# Tuning a helical minibinder for a Bacteroidales protein

The target is a carboxypeptidase regulatory-like domain-containing protein from Bacteroidales. The binding site lies mostly on beta strands rich in serine, threonine, glycine and valine, together with adjoining loops.

The binder has 76 residues and three helices. Every structure and outcome described here comes from computational prediction, and none from measurement.

Target sequence: MKTLFYSGLLLITIILFNNCKTNDYDTFATLYGEVNDSATAEPLLGVSVVLSPGGKTKTTGTDGRFEFKDLDAAQYTITVQKAGYSTNRKTITAVVGESTEANIPMTKVK

Starting binder: SEEELMAMLADSVMFAVKVTLEDEIRETGKSAEENNEPMRRRIPENVKDLAEDNDLSEKQMESLREVGEEFLLQFQ

Predicted starting complex, target first:
Amino acid sequence: MKTLFYSGLLLITIILFNNCKTNDYDTFATLYGEVNDSATAEPLLGVSVVLSPGGKTKTTGTDGRFEFKDLDAAQYTITVQKAGYSTNRKTITAVVGESTEANIPMTKVK
Amino acid sequence: SEEELMAMLADSVMFAVKVTLEDEIRETGKSAEENNEPMRRRIPENVKDLAEDNDLSEKQMESLREVGEEFLLQFQ
Repeated sequence: MKTLFYSGLLLITIILFNNCKTNDYDTFATLYGEVNDSATAEPLLGVSVVLSPGGKTKTTGTDGRFEFKDLDAAQYTITVQKAGYSTNRKTITAVVGESTEANIPMTKVK
Repeated sequence: SEEELMAMLADSVMFAVKVTLEDEIRETGKSAEENNEPMRRRIPENVKDLAEDNDLSEKQMESLREVGEEFLLQFQ
């Protein structure tokens, strides 16, 4: 009798705990990389990075890096721009559950 | 400085508007004016993306949204 009541209370506690939401880990993709000067290999600050399709946008920090999380799996074009540099584009495929690296050199405009 | 950061982010918003609008024109065959409303809805998303990496205040995000909207009008 007592053991049955104790088991009933424990069961209620477990049910409450089961309301914890978990996301399906592998539903999204990540793209990341570095933008650098093609002549010096130095990372470039203040580079505008735009994904097509979708229009997601980042600006590189002092490490020259960017990251786009929570992407649908698709082929993307990464367009990069910085004053004094020629615009560049790179096409890359984002894959569910993977982080794909795209490193993009930029060349100074004469 | 905050001024230099906001200038870089404003440039990024304007570039994002330009690239995305050009893509929509190419894909839909519609004019910049016909794509204006879809583009206006995208600007807050571009600003939110930038805010995540740069720890922006709401006032700073509003300023960037205004930059994007003003820039978009130049294509009408």

Each mutant is built on and compared with the incumbent, the best design so far. Target residues are always labelled as such, and all others belong to the binder.

## 1. D53A

Problem: What happens when this helix 2 aspartate shrinks to alanine?

Solution: D53A is far inferior by the score. D53 rests against target K58 and forms a salt bridge with it, whereas the mutant cannot be placed reliably on the target. Losing the charge pair is the likely cause.

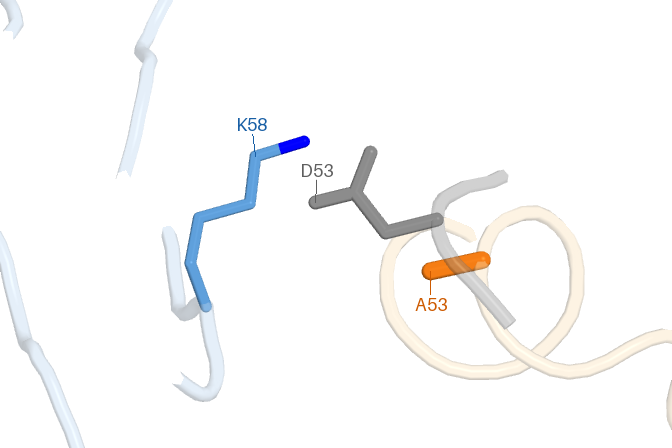
D53A beside target K58, with the old side chain in gray, the new one in orange and the target in blue. The close-ups each come from a single predicted structure, whose polar contacts are dashed; a bond that most other predictions lack is treated as absent in the text.

## 2. N46D

Problem: Can an acid replace this similarly shaped amide in helix 2?

Solution: N46D is predicted to weaken binding. Either side chain only grazes target G55 and T57, but the mutant loses the hydrogen bond from D49's backbone to target K58. Aspartate's side chain cannot donate hydrogen bonds, which may suit this spot less well.

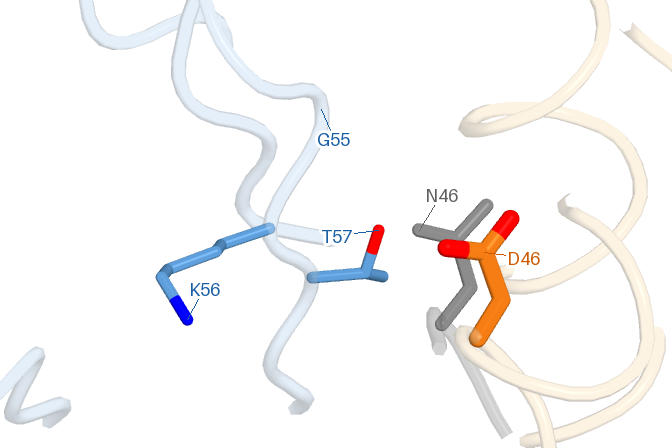
N46D near target G55, K56 and T57.

## 3. A16L

Problem: How does leucine fare in place of this helix 1 alanine?

Solution: A16L comes out far behind in the prediction. Alanine sits against target T57, while leucine meets target V50 and G55 instead. New contacts appear, including a salt bridge from E22 to target R89, but M8 leaves target L45 and D49 loses its hydrogen bonds to target T57 and K58. The extra bulk seems to shift the whole binder.

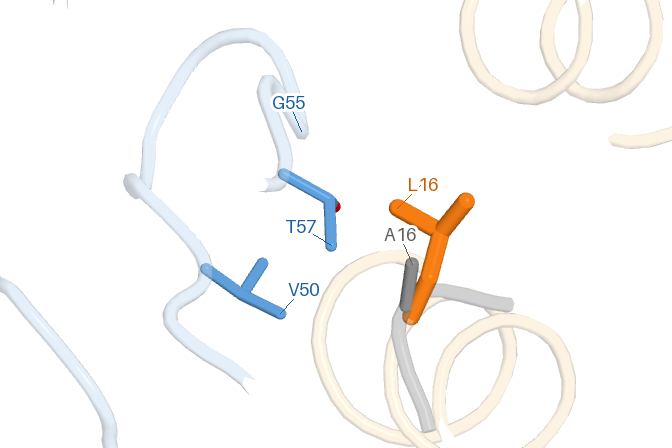
A16L with target V50, G55 and T57.

## 4. S12F

Problem: What if this helix 1 serine becomes phenylalanine?

Solution: The predicted effect of S12F is strongly negative. S12 hydrogen-bonds to target S48 and T59, and with phenylalanine no convincing complex emerges. The ring lacks a hydroxyl and is probably too large for the space.

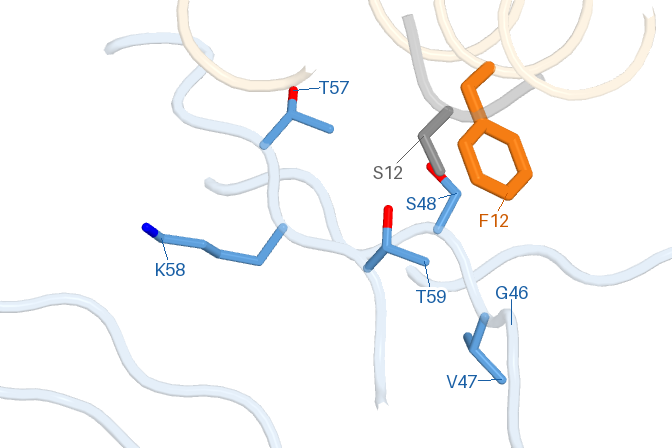
S12F among target residues including S48, T57 and T59.

## 5. S12L

Problem: How does leucine do at the same position?

Solution: S12L is predicted to be very harmful. The serine's hydrogen bonds again give way to an uncertain binding mode, suggesting that a bulky nonpolar group fits poorly here, aromatic or not.

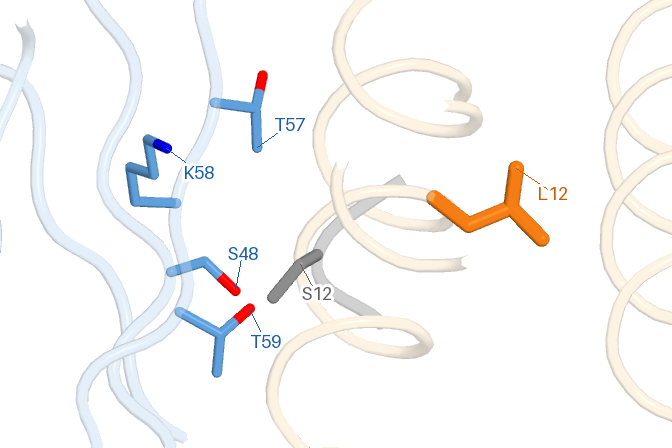
S12L laid onto the incumbent's pose, with target S48, T57, K58 and T59.

## 6. L9R

Problem: What does arginine do in place of this helix 1 leucine?

Solution: L9R is predicted to weaken binding greatly. L9 leans on target T59, while the mutant finds no dependable position. Leucine can cover threonine's methyl group, a job that a long, charged side chain probably does badly.

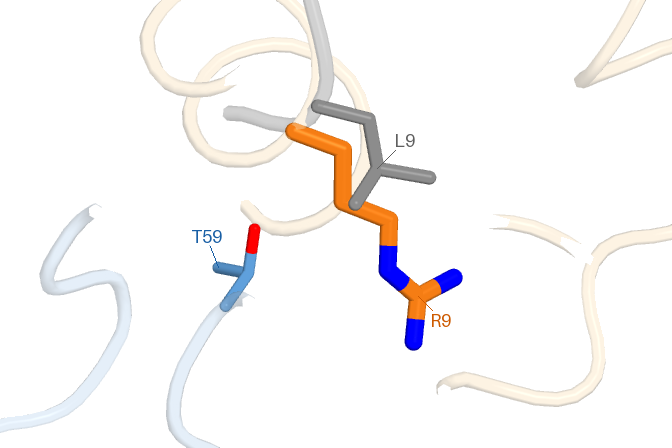
L9R beside target T59.

## 7. D53Y

Problem: Can tyrosine stand in for the aspartate at position 53?

Solution: By the score, D53Y is far inferior. Tyrosine lies against target K58 and T59 and hydrogen-bonds to the backbone of target R65. However, the salt bridge disappears, as do M8's contact with target L45 and D49's backbone bond to target K58. The added packing apparently cannot make up for the missing charge.

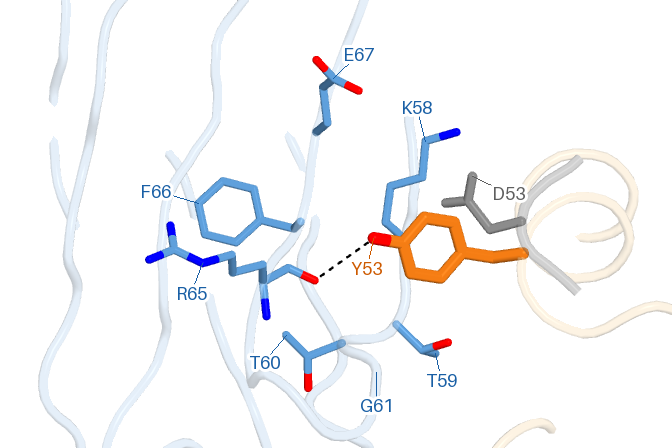
D53Y with target residues including K58, T59 and R65.

## 8. D53W

Problem: What about tryptophan, the largest side chain, at position 53?

Solution: D53W falls far behind in the prediction. The model no longer settles on a trustworthy complex. Like alanine and tyrosine, tryptophan offers target K58 no negative charge, which is plausibly their shared flaw.

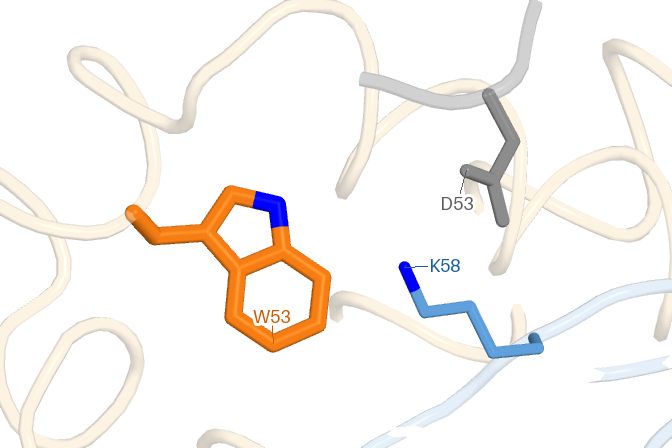
D53W laid onto the incumbent's pose, beside target K58.

## 9. F15I

Problem: How does isoleucine compare with this helix 1 phenylalanine?

Solution: F15I has a large negative predicted effect. The ring spans target S48, V50, T79 and Q81, while isoleucine reaches only target S48 and Q81. D49's backbone bond to target K58 also goes. A broad, flat side chain appears to cover these strands better than a short, branched one.

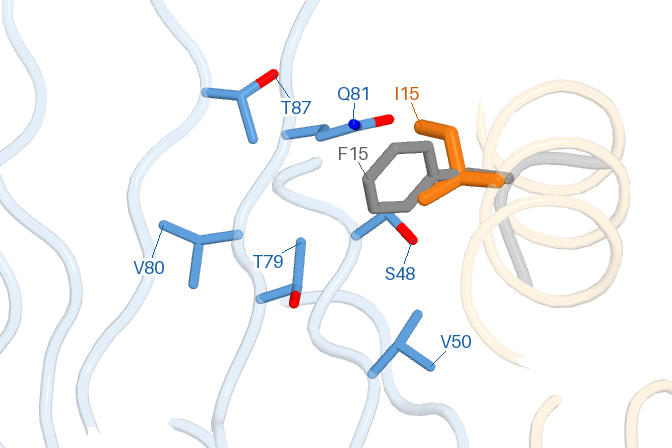
F15I with target residues including S48, V50, T79 and Q81.

## 10. M8K

Problem: What follows when this helix 1 methionine becomes lysine?

Solution: M8K is predicted to be harmful. Methionine nestles against target L45 and G46, but lysine makes no lasting contact, perhaps because its charged tip prefers water. S12's hydrogen bond to target T59, F15's contact with target S48 and D49's backbone bond to target K58 are lost too.

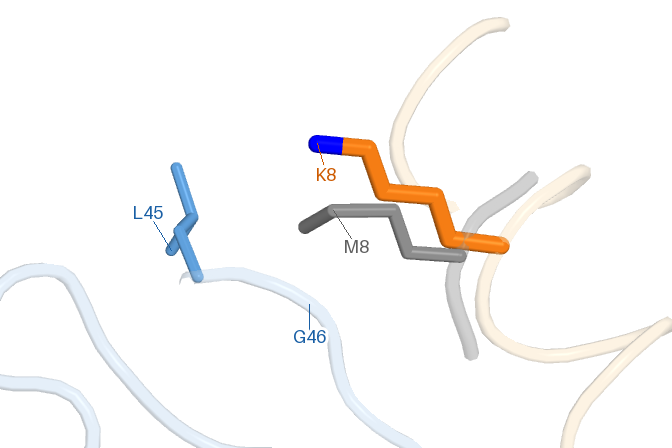
M8K near target L45 and G46.

## 11. S12T

Problem: How does threonine compare with serine at position 12?

Solution: S12T is predicted to be harmless but about level, so the incumbent stays. Threonine keeps the hydrogen bonds to target S48 and T59 and adds packing and a backbone bond to target S48, while D49's backbone bond to target K58 drops out. Set beside S12F and S12L, this suggests that the position needs a small side chain with a hydroxyl.

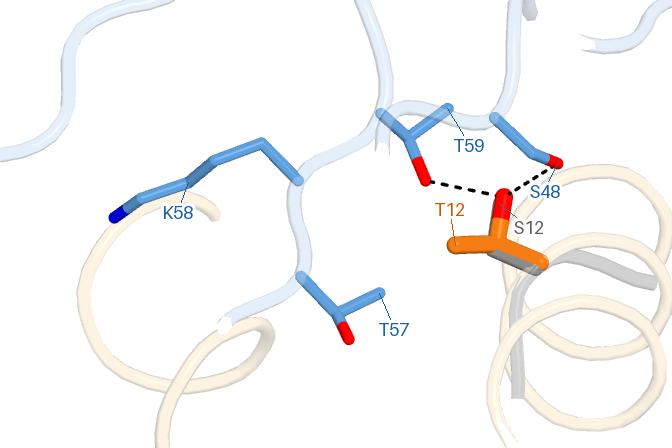
S12T with target S48, T57, K58 and T59.

## 12. R42E

Problem: What does reversing this charge in helix 2 do?

Solution: R42E comes out behind in the prediction. Both side chains merely brush target G54, so the contacts do not explain the result.

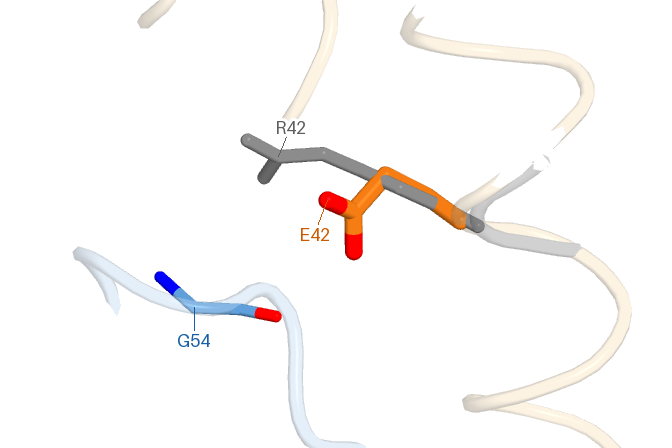
R42E near target G54.

## 13. F71Y

Problem: Does adding a hydroxyl to this helix 3 ring matter?

Solution: F71Y is superior by the score and becomes the incumbent. Neither ring holds a contact with the target, but S12 gains a backbone hydrogen bond to target S48. The effect may be indirect, through how the helices sit together.

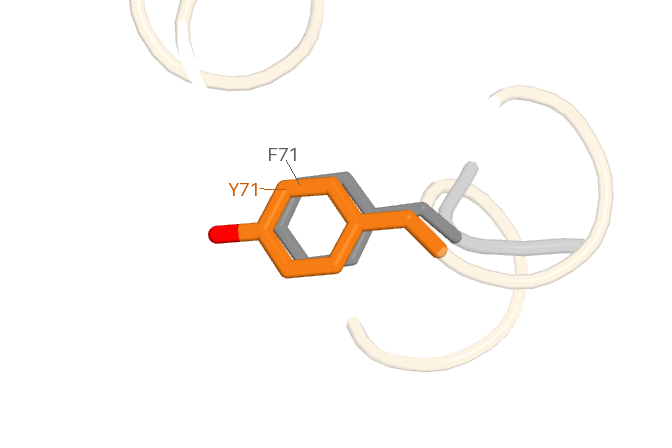
F71Y, with no target residue close enough to draw.

## 14. P44E

Problem: What if this helix 2 proline becomes glutamate in the F71Y design?

Solution: P44E is predicted to strengthen binding, making P44E/F71Y the incumbent. Position 44 has no stable target contact before or after. N46 now rests on target T57 and hydrogen-bonds to its backbone, while D49 loses its bonds to target T57 and K58, and L50 leaves target T57. Proline disrupts helical hydrogen bonding, so replacing it may let helix 2 settle differently.

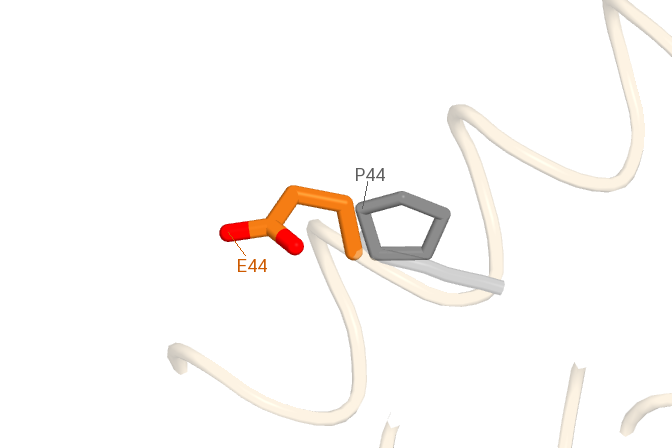
P44E, with no target residue within drawing range.

## 15. Q74E

Problem: How does the design respond when this helix 3 glutamine becomes an acid?

Solution: The predicted effect of Q74E is about neutral, and it is not kept. Neither residue engages the target, so the new charge presumably has little to act on.

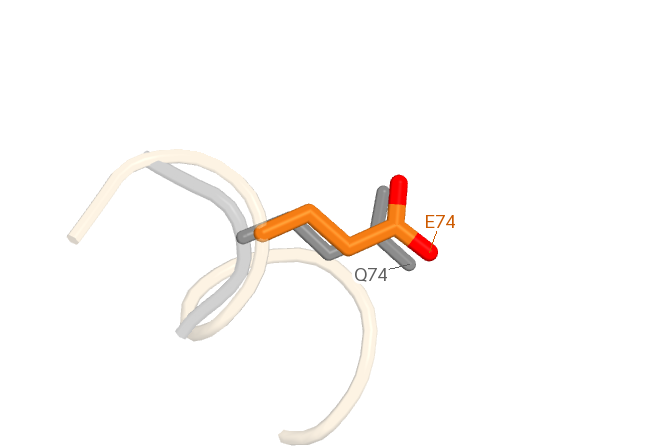
Q74E, with no target residue near enough to show.

## 16. D53L

Problem: How does leucine fare at position 53 in the current incumbent?

Solution: D53L is predicted to weaken binding sharply. The incumbent still has its salt bridge to target K58, while the mutant has no well-defined placement. Leucine resembles aspartate in shape, which again points to charge as the requirement.

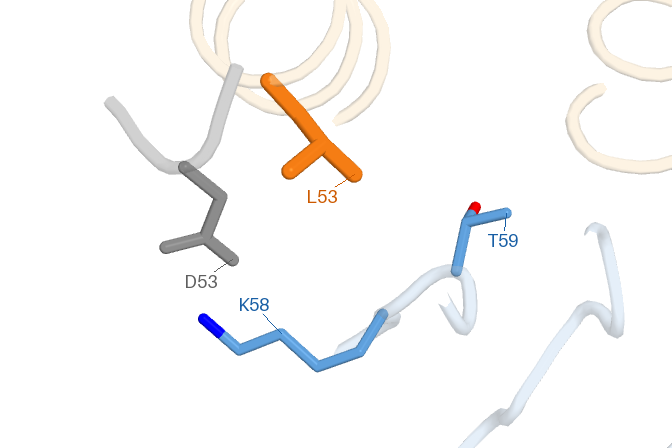
D53L with target K58 and T59.

## 17. Q76N

Problem: Does shortening the binder's C-terminal glutamine to asparagine make a difference?

Solution: Q76N roughly ties by the score, leaving the incumbent in place. With either amide, this loop residue makes no persistent target contact.

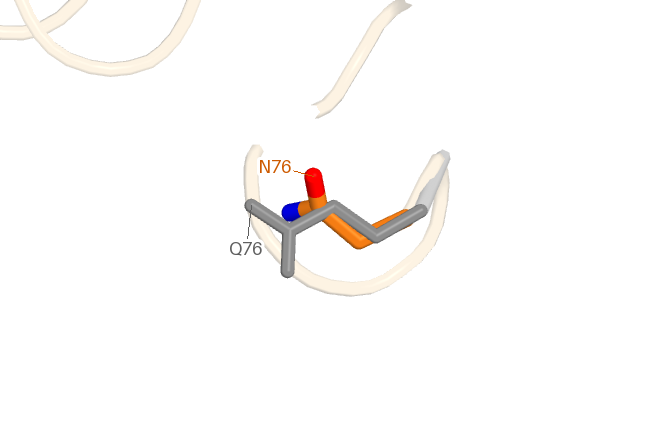
Q76N, with no target residue close enough to draw.

## 18. V67I

Problem: What does enlarging this helix 3 valine to isoleucine do?

Solution: V67I comes out about even in the prediction and is not carried forward. Neither side chain engages the target, and the binder seems to accommodate the extra carbon.

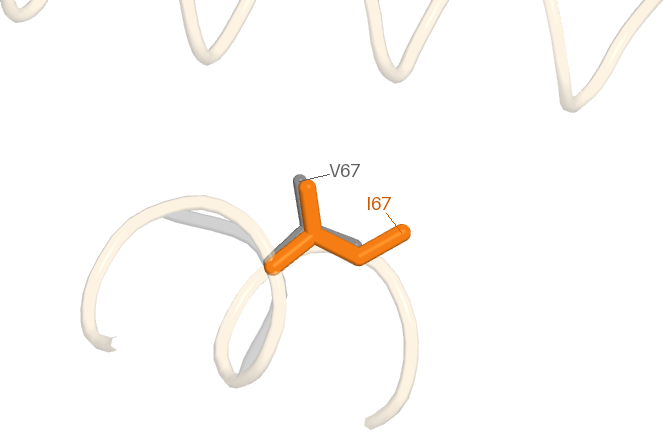
V67I, with no target residue within drawing range.

## 19. E24Y

Problem: What happens when this helix 1 glutamate becomes tyrosine?

Solution: E24Y is predicted to be helpful and joins the incumbent. Glutamate has no regular partner on the target, and tyrosine only skims target G54, while N46 loses its bond to the backbone of target T57. These small changes do not clearly account for the gain.

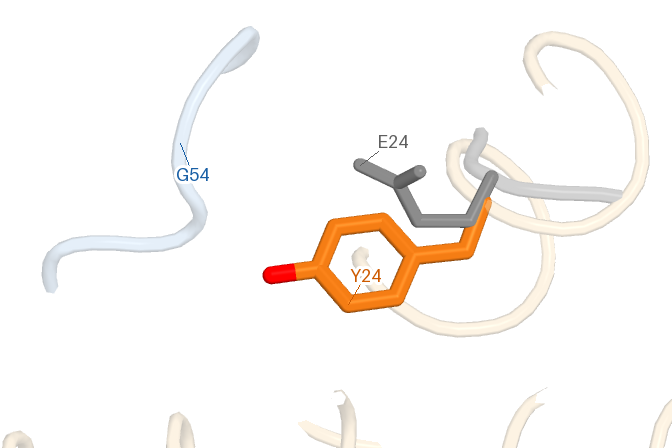
E24Y near target G54.

## The resulting design

The best design overall is E24Y/P44E/F71Y. It is far superior to the start by the score, and its interface is predicted with confidence.

Final binder: SEEELMAMLADSVMFAVKVTLEDYIRETGKSAEENNEPMRRRIEENVKDLAEDNDLSEKQMESLREVGEEYLLQFQ

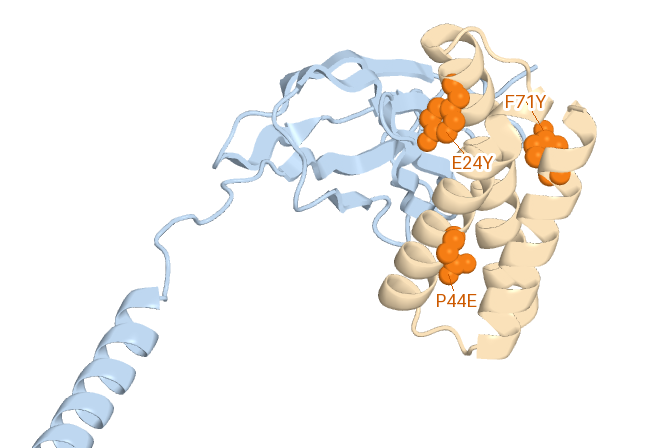
The final complex, with the target in pale blue, the binder in pale orange and the side chains changed by E24Y/P44E/F71Y as orange spheres.

## What this target wants from a binder

Along helix 1, the predictions favor nonpolar packing around a small polar anchor. M8 covers target L45 and G46, L9 meets target T59, V19 meets target V50, and the F15 ring stretches across the strands. The anchor is serine or threonine at position 12, hydrogen-bonded to target S48 and T59. Further along, the small A16 fits against target T57, T20 touches target G55, and D23 hydrogen-bonds to target S52.

On helix 2, they favor aspartate at position 53, paired with target K58, while L50 packs against that same lysine. Hydrogen-bond donors appear to suit positions 42 and 46: in the final model, R42 bonds to the backbone of target G54, and N46 to target T57 and the backbone of target G55. Outside the main contacts, the predictions prefer tyrosine at positions 24 and 71, and glutamate over proline at 44.

They argue against positive charge at binder positions 8 and 9, bulk at 12 and 16, trading the ring at 15 for isoleucine, acids at 42 and 46, and giving up the negative charge at 53.